Scientist: The target is late endosomal/lysosomal adaptor and MAPK and MTOR activator 5, from Smittium culicis: MIHNNDIETEHAFARLCQDRSLSDVLVTTSDSAVIHCKGELFTPPQVSDLTLLAKESCQLLARNSAASQPPAHPNNIRVSVIVNNLNISLTPINDTLFTIASKLPRQN

The starting design is a 65-residue minibinder: QKNNYLILEAKKGGKPFLEVTLSDKEIKKEIKNDDLGILYFVKSKIKNKSLRKVIRTFIKIIKKL

Folding the sequences together gives this model.
Amino acid sequence: MIHNNDIETEHAFARLCQDRSLSDVLVTTSDSAVIHCKGELFTPPQVSDLTLLAKESCQLLARNSAASQPPAHPNNIRVSVIVNNLNISLTPINDTLFTIASKLPRQN
Amino acid sequence: QKNNYLILEAKKGGKPFLEVTLSDKEIKKEIKNDDLGILYFVKSKIKNKSLRKVIRTFIKIIKKL
């Protein structure tokens, strides 16, 4: 049986690229290798740091869950970084990291 | 005008499990201006090593953005 993770990843990327509210869509491996990319926001060092943030956040959240139950791999983690008018959302899925960026509405 | 934020959310089996929100203003209020200052603040206020790593990387990211 063929595992369809790559196909599902490509479909998810395509759907995210159609979302007009997202200025950037980035799909990377857990080692910071870029698989798919839309937009120009992130440089390679930033991609590496975002990947590290996602890994460290997964480790933090897994350790907190272990105190009440057997260690569970969090399968629905979202890490949001809000900087100025940007919302950067990191979603690790299996060995893949989805990073999306959108601009927040301004308050004047 | 607003602080920069790090928000961590976790679900297990579709149910909300944990949410953590941190602002850089709360972190920086007790820290000197460098990475060692950040580590000092985390050790004096938060003893969780995993949390210290996350905070360090968050600060590194927002400095570059």

Where does it sit?

Colleague: Its first strand pairs with the target's strand around Arg78 to Ile82, and its third helix lies along the target's helix from Gln46 to Arg63. All structures and outcomes here are computed predictions, untested by experiment.

Scientist: What comes of changing the binder's glutamate 9 to alanine and leucine 65 to phenylalanine?

Colleague: Predicted affinity falls. At the binder's tip, Phe65 adds the target's Leu41, Leu86 and Ile88 to its Val83 contact, but the pose shifts. The first strand loses its backbone bonds to the target's Ser80 and Ile82, which may outweigh the extra packing.

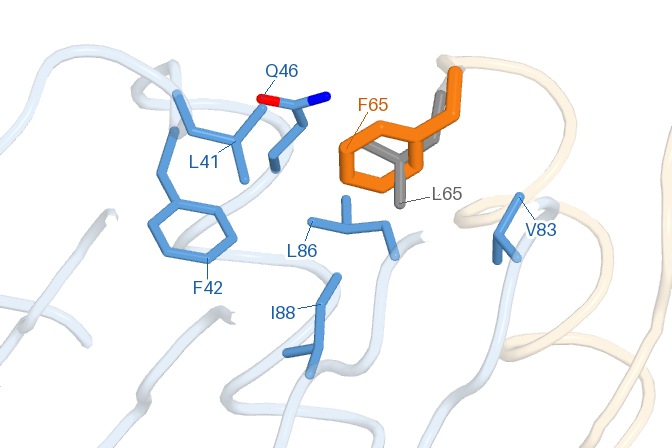
Leucine 65 to phenylalanine near the target's Val83, Leu86 and Ile88, with the old side chain gray, the new orange and target residues blue. Here and below, any dashes link polar atoms that lie close in one sampled model; the text follows the consensus of the predictions, so the two can differ.

Scientist: What about asparagine 4 to tyrosine and glutamate 9 to tryptophan, both in the first strand?

Colleague: That is predicted to be advantageous, and gives us a new parent sequence. Tyr4 still meets the target's Val83, though its hydrogen bond to Asn84 goes. Trp9 keeps the backbone bond to the target's Arg78 and adds packing against Arg78 and Ser80. Broad rings suit arginine's flat end, but either edit could be responsible.

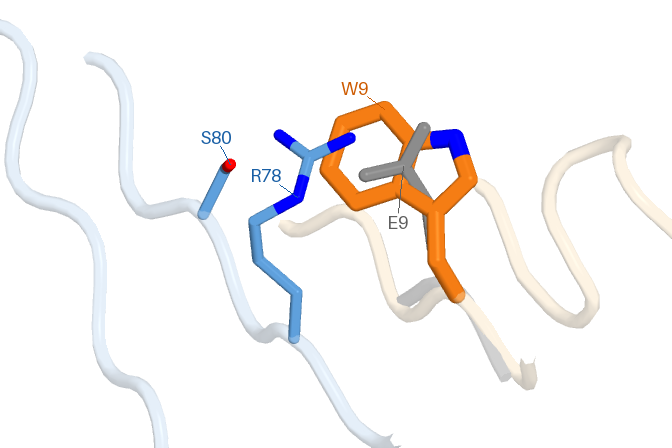
Glutamate 9 to tryptophan, beside the target's Arg78 and Ser80.

Scientist: And tyrosine 4 to leucine with lysine 12 to glutamine?

Colleague: Predicted affinity falls sharply. Leu4 still touches the target's Val83, and loop position 12 has no lasting contact either way. Small rearrangements elsewhere hardly explain such a drop.

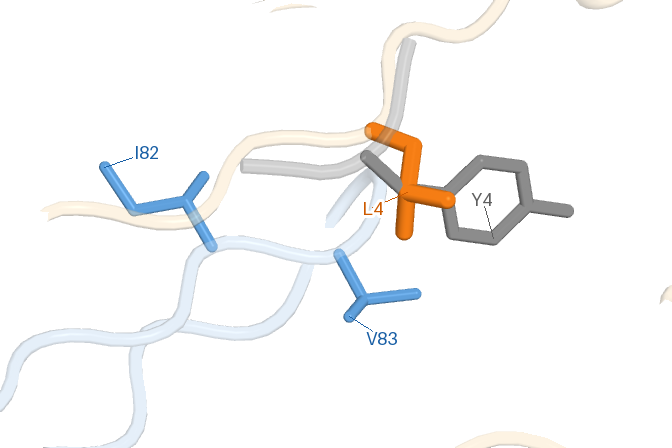
Tyrosine 4 to leucine, beside the target's Ile82 and Val83.

Scientist: Suppose we change tryptophan 9 to leucine, phenylalanine 17 to threonine and leucine 51 to glutamine.

Colleague: The step is predicted to be very damaging. Leu9 only grazes the target's Arg78, losing the backbone bond, and the binder's Leu8 leaves the target's Val79. Thr17 in the second strand and Gln51 in the third helix keep their partners, but put polar groups against the target's greasy Leu60. Any of these could cost.

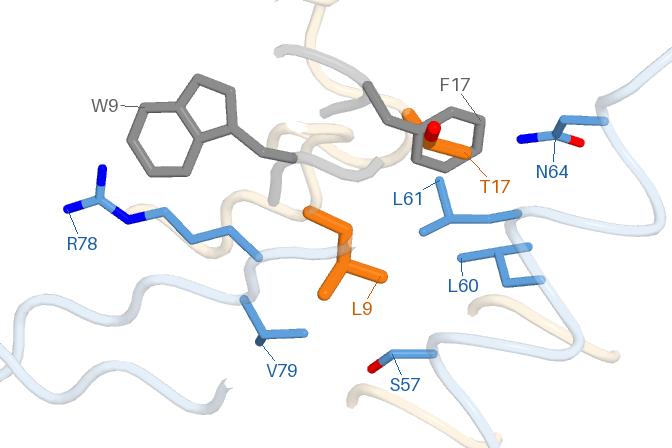
Tryptophan 9 to leucine and phenylalanine 17 to threonine near the target's Arg78, Leu60 and Leu61, with the old binder laid onto the new pose.

Scientist: How about asparagine 3 to aspartate, tyrosine 4 to asparagine and phenylalanine 17 to glutamate?

Colleague: Here predicted affinity falls. Asp3 loses a faint touch on the target's Ile82 and Asn84, while Asn4 stays on Val83. Glu17 abandons the target's Leu60, Leu61 and Asn64, plausibly because a charge suits that leucine patch poorly.

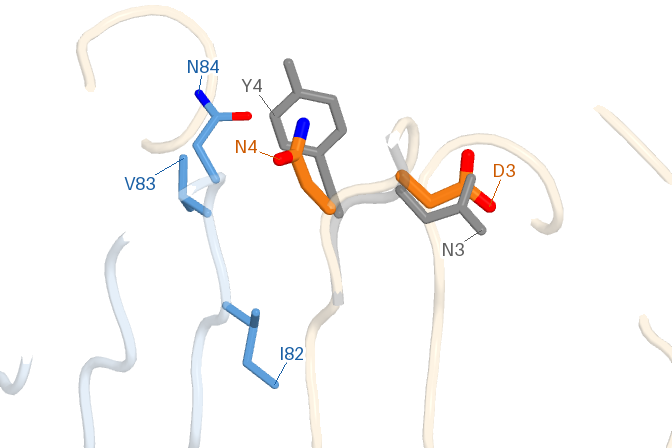
Tyrosine 4 to asparagine and asparagine 3 to aspartate, near the target's Ile82, Val83 and Asn84.

Scientist: In the third helix, what of serine 50 to leucine, lysine 53 to glutamate and lysine 60 to arginine?

Colleague: They are predicted to be tolerated, without gain, so the parent sequence stays. Leu50 extends from the target's Leu60 to Gln59 and Arg63, but Glu53 puts a negative charge beside the target's Glu56; these effects may cancel. Arg60, like the lysine, only brushes the target's Asp49.

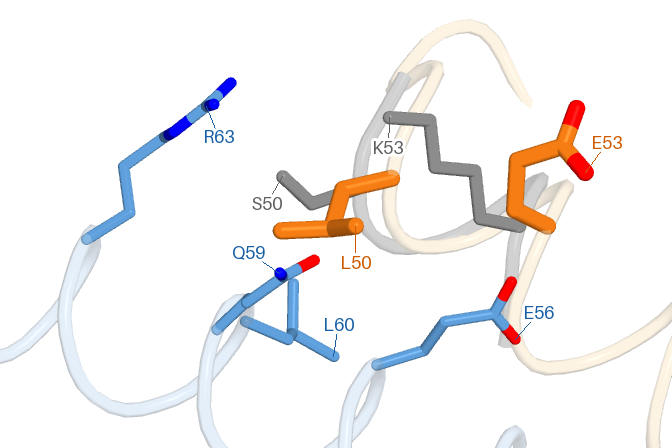
Serine 50 to leucine and lysine 53 to glutamate, near the target's Glu56, Gln59, Leu60 and Arg63.

Scientist: Isoleucine 7 to threonine and lysine 64 to tyrosine?

Colleague: Predicted affinity holds level. Thr7 preserves the strand's backbone bond to the target's Ser80. At the helix end, Tyr64 keeps a backbone hydrogen bond to the target's Gln46 but gives up packing on Pro45 and Gln46 and the salt bridge to Asp49, so that bridge seems dispensable.

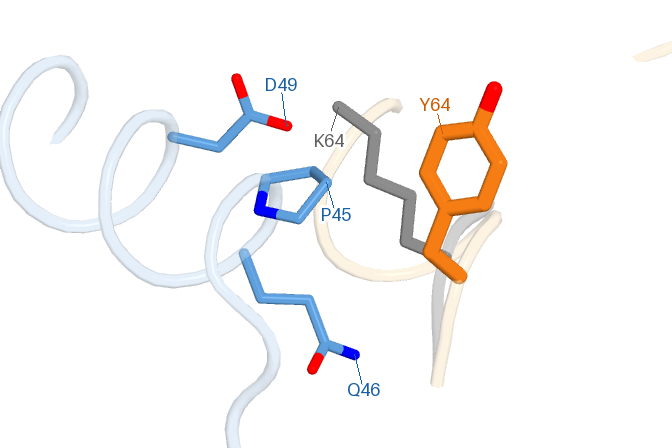
Lysine 64 to tyrosine, near the target's Pro45, Gln46 and Asp49.

Scientist: What happens with tryptophan 9 to arginine, phenylalanine 17 to leucine and lysine 32 to glutamate?

Colleague: The combination is predicted to be tolerated. Arg9 loses the ring's packing but retains the backbone bond to the target's Arg78. Leu17 keeps only the target's Leu61, still a hydrophobic match, and loop position 32 stays off the interface.

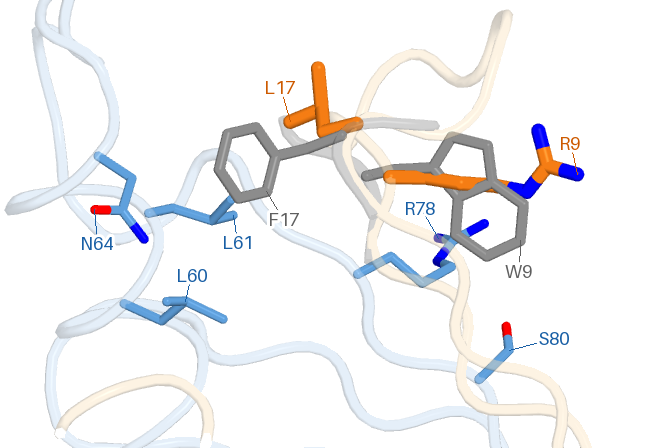
Tryptophan 9 to arginine and phenylalanine 17 to leucine, near the target's Arg78, Ser80, Leu60 and Leu61.

Scientist: Consider leucine 6 to isoleucine with threonine 57 to lysine.

Colleague: Predicted affinity falls steeply, and no reliable pose emerges. In the parent sequence, Leu6 lightly touches the target's Leu53 and Val79 to Val81, while Thr57 rests on the target's Leu52 and Leu53 and hydrogen-bonds to Glu56. Without a pose, the cause remains uncertain.

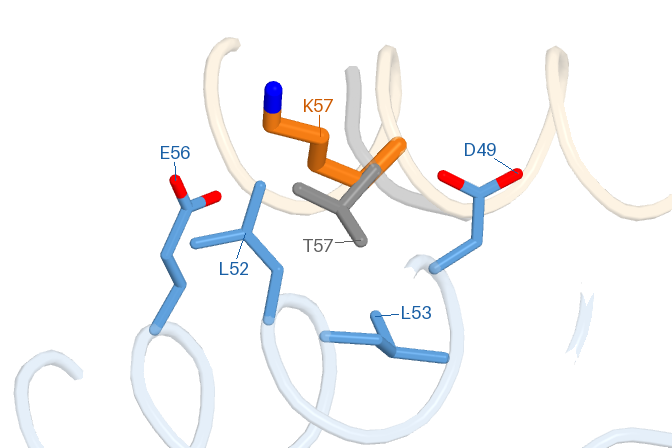
Threonine 57 to lysine, near the target's Asp49, Leu52, Leu53 and Glu56.

Scientist: And leucine 8 to phenylalanine with lysine 53 to glutamate?

Colleague: That pair is predicted to be severely damaging. Leu8 fits among the target's Ser57, Leu61 and Val79, whereas Phe8 contacts Ser80 instead, and the binder's Ala10 and Phe17 lose packing. Glu53 again faces the target's Glu56. Since an earlier step tolerates that, an oversized ring is the likelier problem.

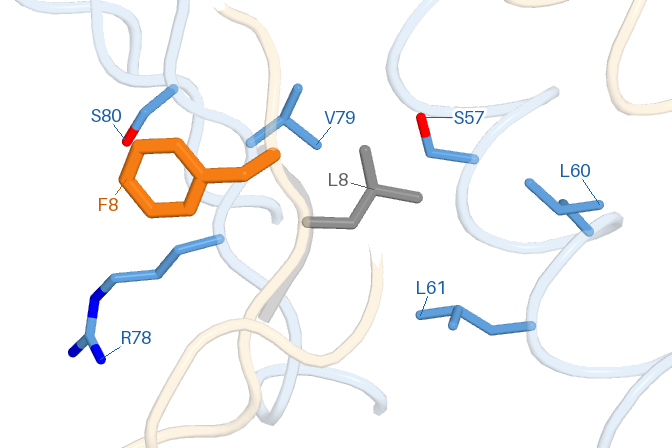
Leucine 8 to phenylalanine, near the target's Ser57, Leu61, Val79 and Ser80.

Scientist: What about tyrosine 5 to isoleucine and lysine 60 to histidine?

Colleague: Little changes in predicted affinity. Ile5, well suited to a strand, keeps both backbone pairing and packing with the target's Ile82. His60 remains at the fringe of the target's Asp49.

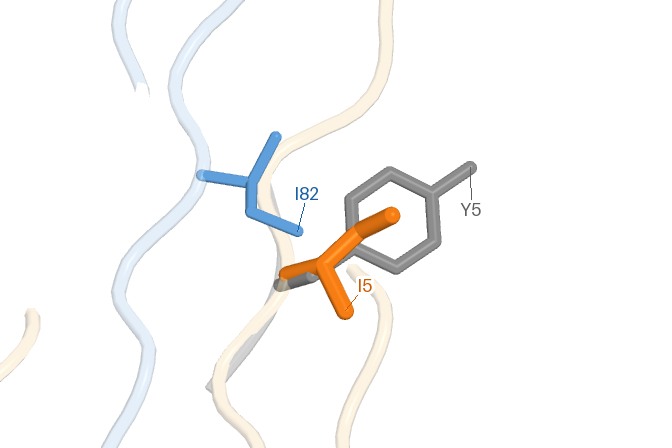
Tyrosine 5 to isoleucine, beside the target's Ile82.

Scientist: Alanine 10 to proline and serine 50 to phenylalanine?

Colleague: They are predicted to be tolerated, but are not kept. Pro10, ending the first strand, trades the target's Leu61 for a slight touch on Asn76. Phe50 covers the target's Arg63 as well as Leu60, and the binder's Trp9 gains a hydrogen bond to the target's Ser80. Meanwhile the binder's Phe17 loses contacts, perhaps offsetting the gains.

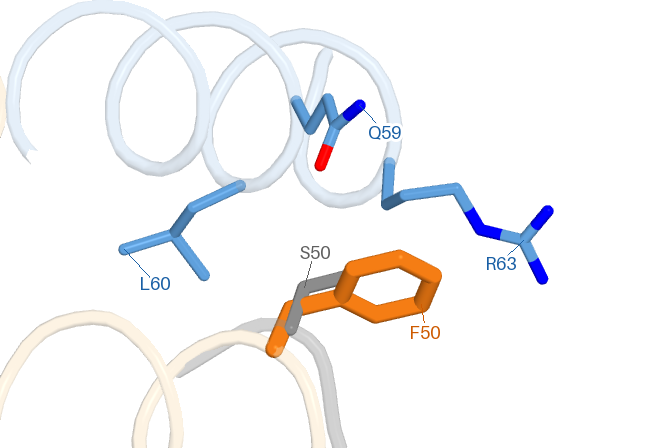
Serine 50 to phenylalanine, near the target's Gln59, Leu60 and Arg63.

Scientist: How does tryptophan 9 to arginine fare with alanine 10 to serine?

Colleague: Predicted affinity is about unchanged. Arg9 again holds the backbone bond to the target's Arg78 without the ring's packing. Ser10 leaves the target's Leu61 and just skims Asn76 and Arg78, suggesting alanine's contact is optional.

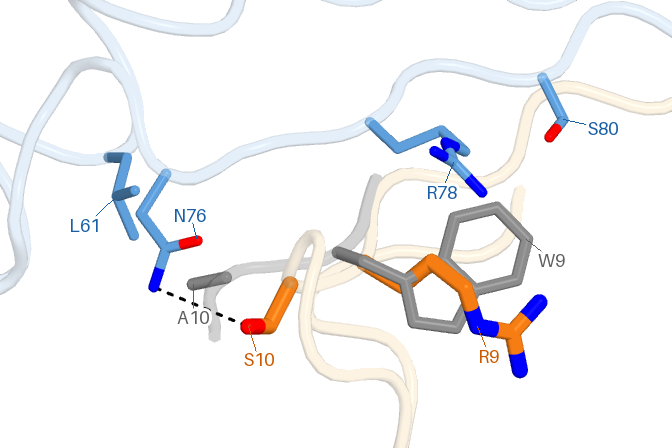
Tryptophan 9 to arginine and alanine 10 to serine, near the target's Leu61, Asn76, Arg78 and Ser80.

Scientist: And lysine 2 to phenylalanine with phenylalanine 58 to leucine?

Colleague: Predicted affinity falls a long way. Near the binder's start, Phe2 has less contact than lysine with the target's Asn84. In the third helix, Leu58 still reaches the target's Val81, but may fill the space less well. The two effects cannot be separated.

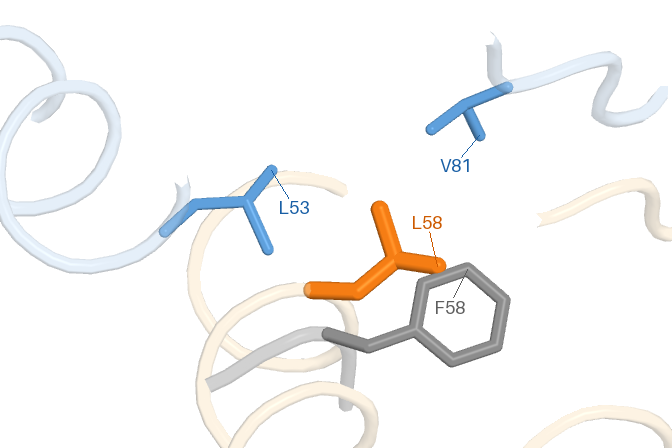
Phenylalanine 58 to leucine, near the target's Leu53 and Val81.

Scientist: Suppose alanine 10 to proline and serine 50 to phenylalanine come with lysine 64 to asparagine.

Colleague: Predicted affinity rises, and all three enter the parent sequence. Pro10 and Phe50 sit as before, while the binder's Asn64 retains only the backbone hydrogen bond to the target's Gln46. Because the pair alone is neutral, asparagine appears to make the difference in this background, though its reduced contacts do not show why.

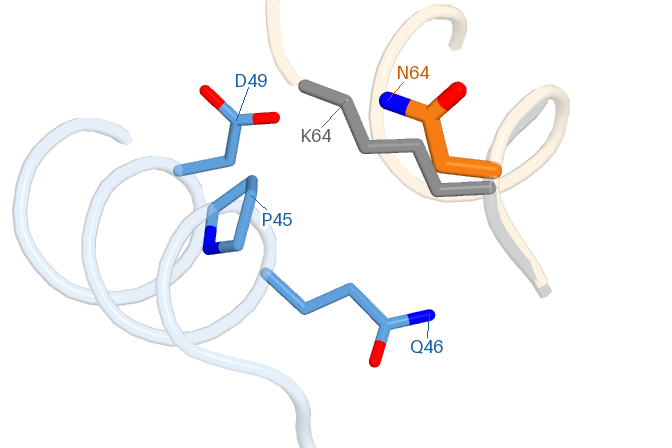
Lysine 64 to asparagine, near the target's Pro45, Gln46 and Asp49.

Scientist: What of tyrosine 5 to phenylalanine, lysine 53 to glutamate and threonine 57 to lysine?

Colleague: Together they are predicted to be damaging. Phe5 keeps its hold on the target's Ile82. Lys57 stays on the target's Leu52 and Leu53 and reaches Asp49, but loses the hydrogen bond to Glu56, which Glu53 may also repel. A poorer match around that glutamate is a plausible cause.

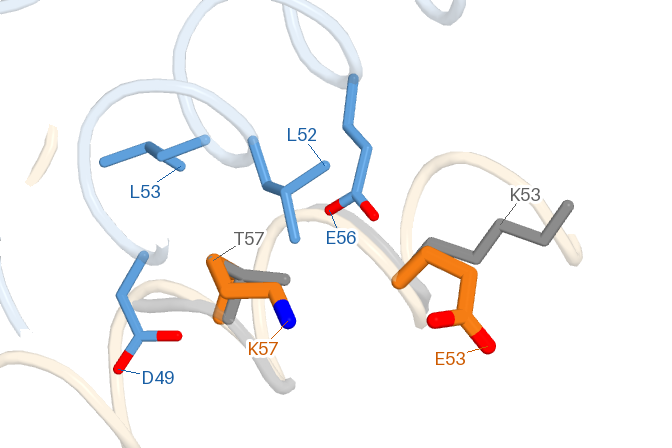
Threonine 57 to lysine and lysine 53 to glutamate, near the target's Asp49, Leu52, Leu53 and Glu56.

Scientist: Threonine 21 to proline and leucine 39 to alanine?

Colleague: This step is predicted to be advantageous and is carried forward. Neither position, in the second strand and second helix respectively, steadily touches the target. Yet the binder's Asn3 gains a backbone bond to the target's Asn84, and its Leu65 reaches the target's Ile88. The effect is presumably indirect, through the binder's own fold.

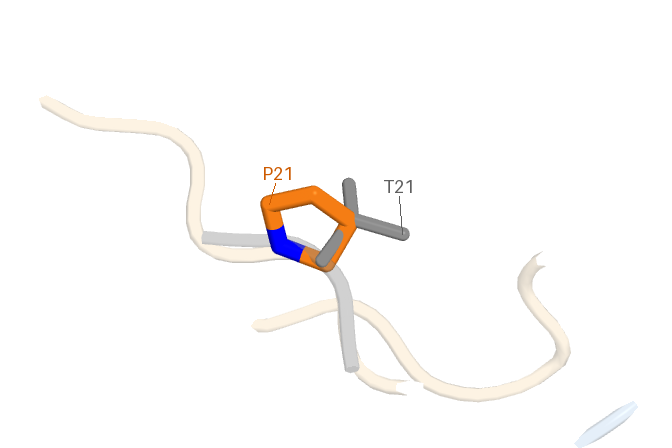
Threonine 21 to proline, with no target residue close enough to draw.

Scientist: And tryptophan 9 to tyrosine with isoleucine 62 to threonine?

Colleague: Predicted affinity falls heavily. Tyr9 stays on the target's Arg78 but loses the hydrogen bond to Ser80, and the binder's Lys11 lets go of the target's Asn76. In the third helix, Thr62 presses a more polar side chain against the target's Val83. Either edit might be to blame.

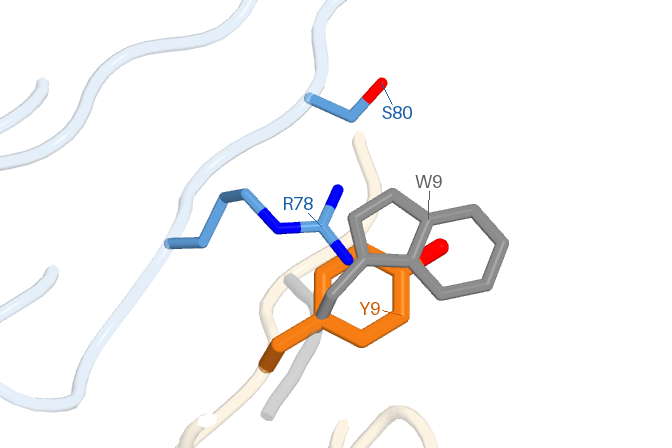
Tryptophan 9 to tyrosine, beside the target's Arg78 and Ser80.

Scientist: Which design is best overall?

Colleague: The parent sequence carrying Tyr4, Trp9, Pro10, Pro21, Ala39, Phe50 and Asn64, with a confidently modelled interface and far higher predicted affinity than the start: QKNYYLILWPKKGGKPFLEVPLSDKEIKKEIKNDDLGIAYFVKSKIKNKFLRKVIRTFIKIIKNL

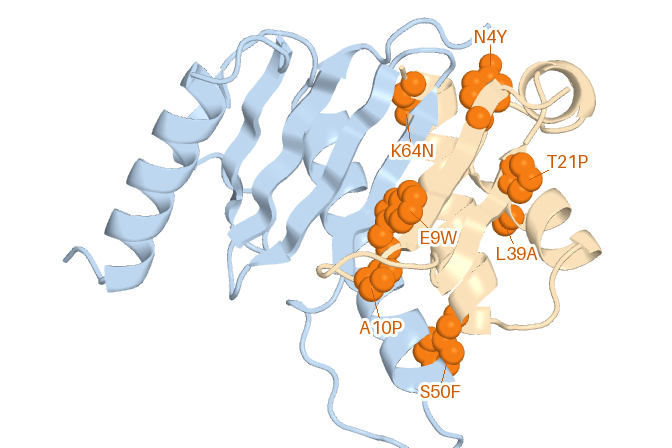
The final complex, with the target pale blue, the binder pale orange and side chains that differ from the start as orange spheres.

Scientist: So what does this target want?

Colleague: The predictions favor continuous backbone pairing, from binder positions 3, 5, 7, 9 and 11 to the target's Asn84, Ile82, Ser80, Arg78 and Asn76. On the binder, they favor tyrosine at 4, leucine at 8 and tryptophan at 9, although arginine there is tolerated. Hydrophobic residues at 17, 50, 51, 54, 58 and 61 cover the target's helix leucines and Val81. Lys53 and Thr57 suit the target's Glu56, and binder position 64 needs no salt bridge.

The warnings all come from combined edits, so they are tentative. On the binder, avoid a ring at 8, lysine at 57, a smaller side chain at 58, polar replacements at 17, 51 or 62, and extra packing that comes at the expense of strand pairing.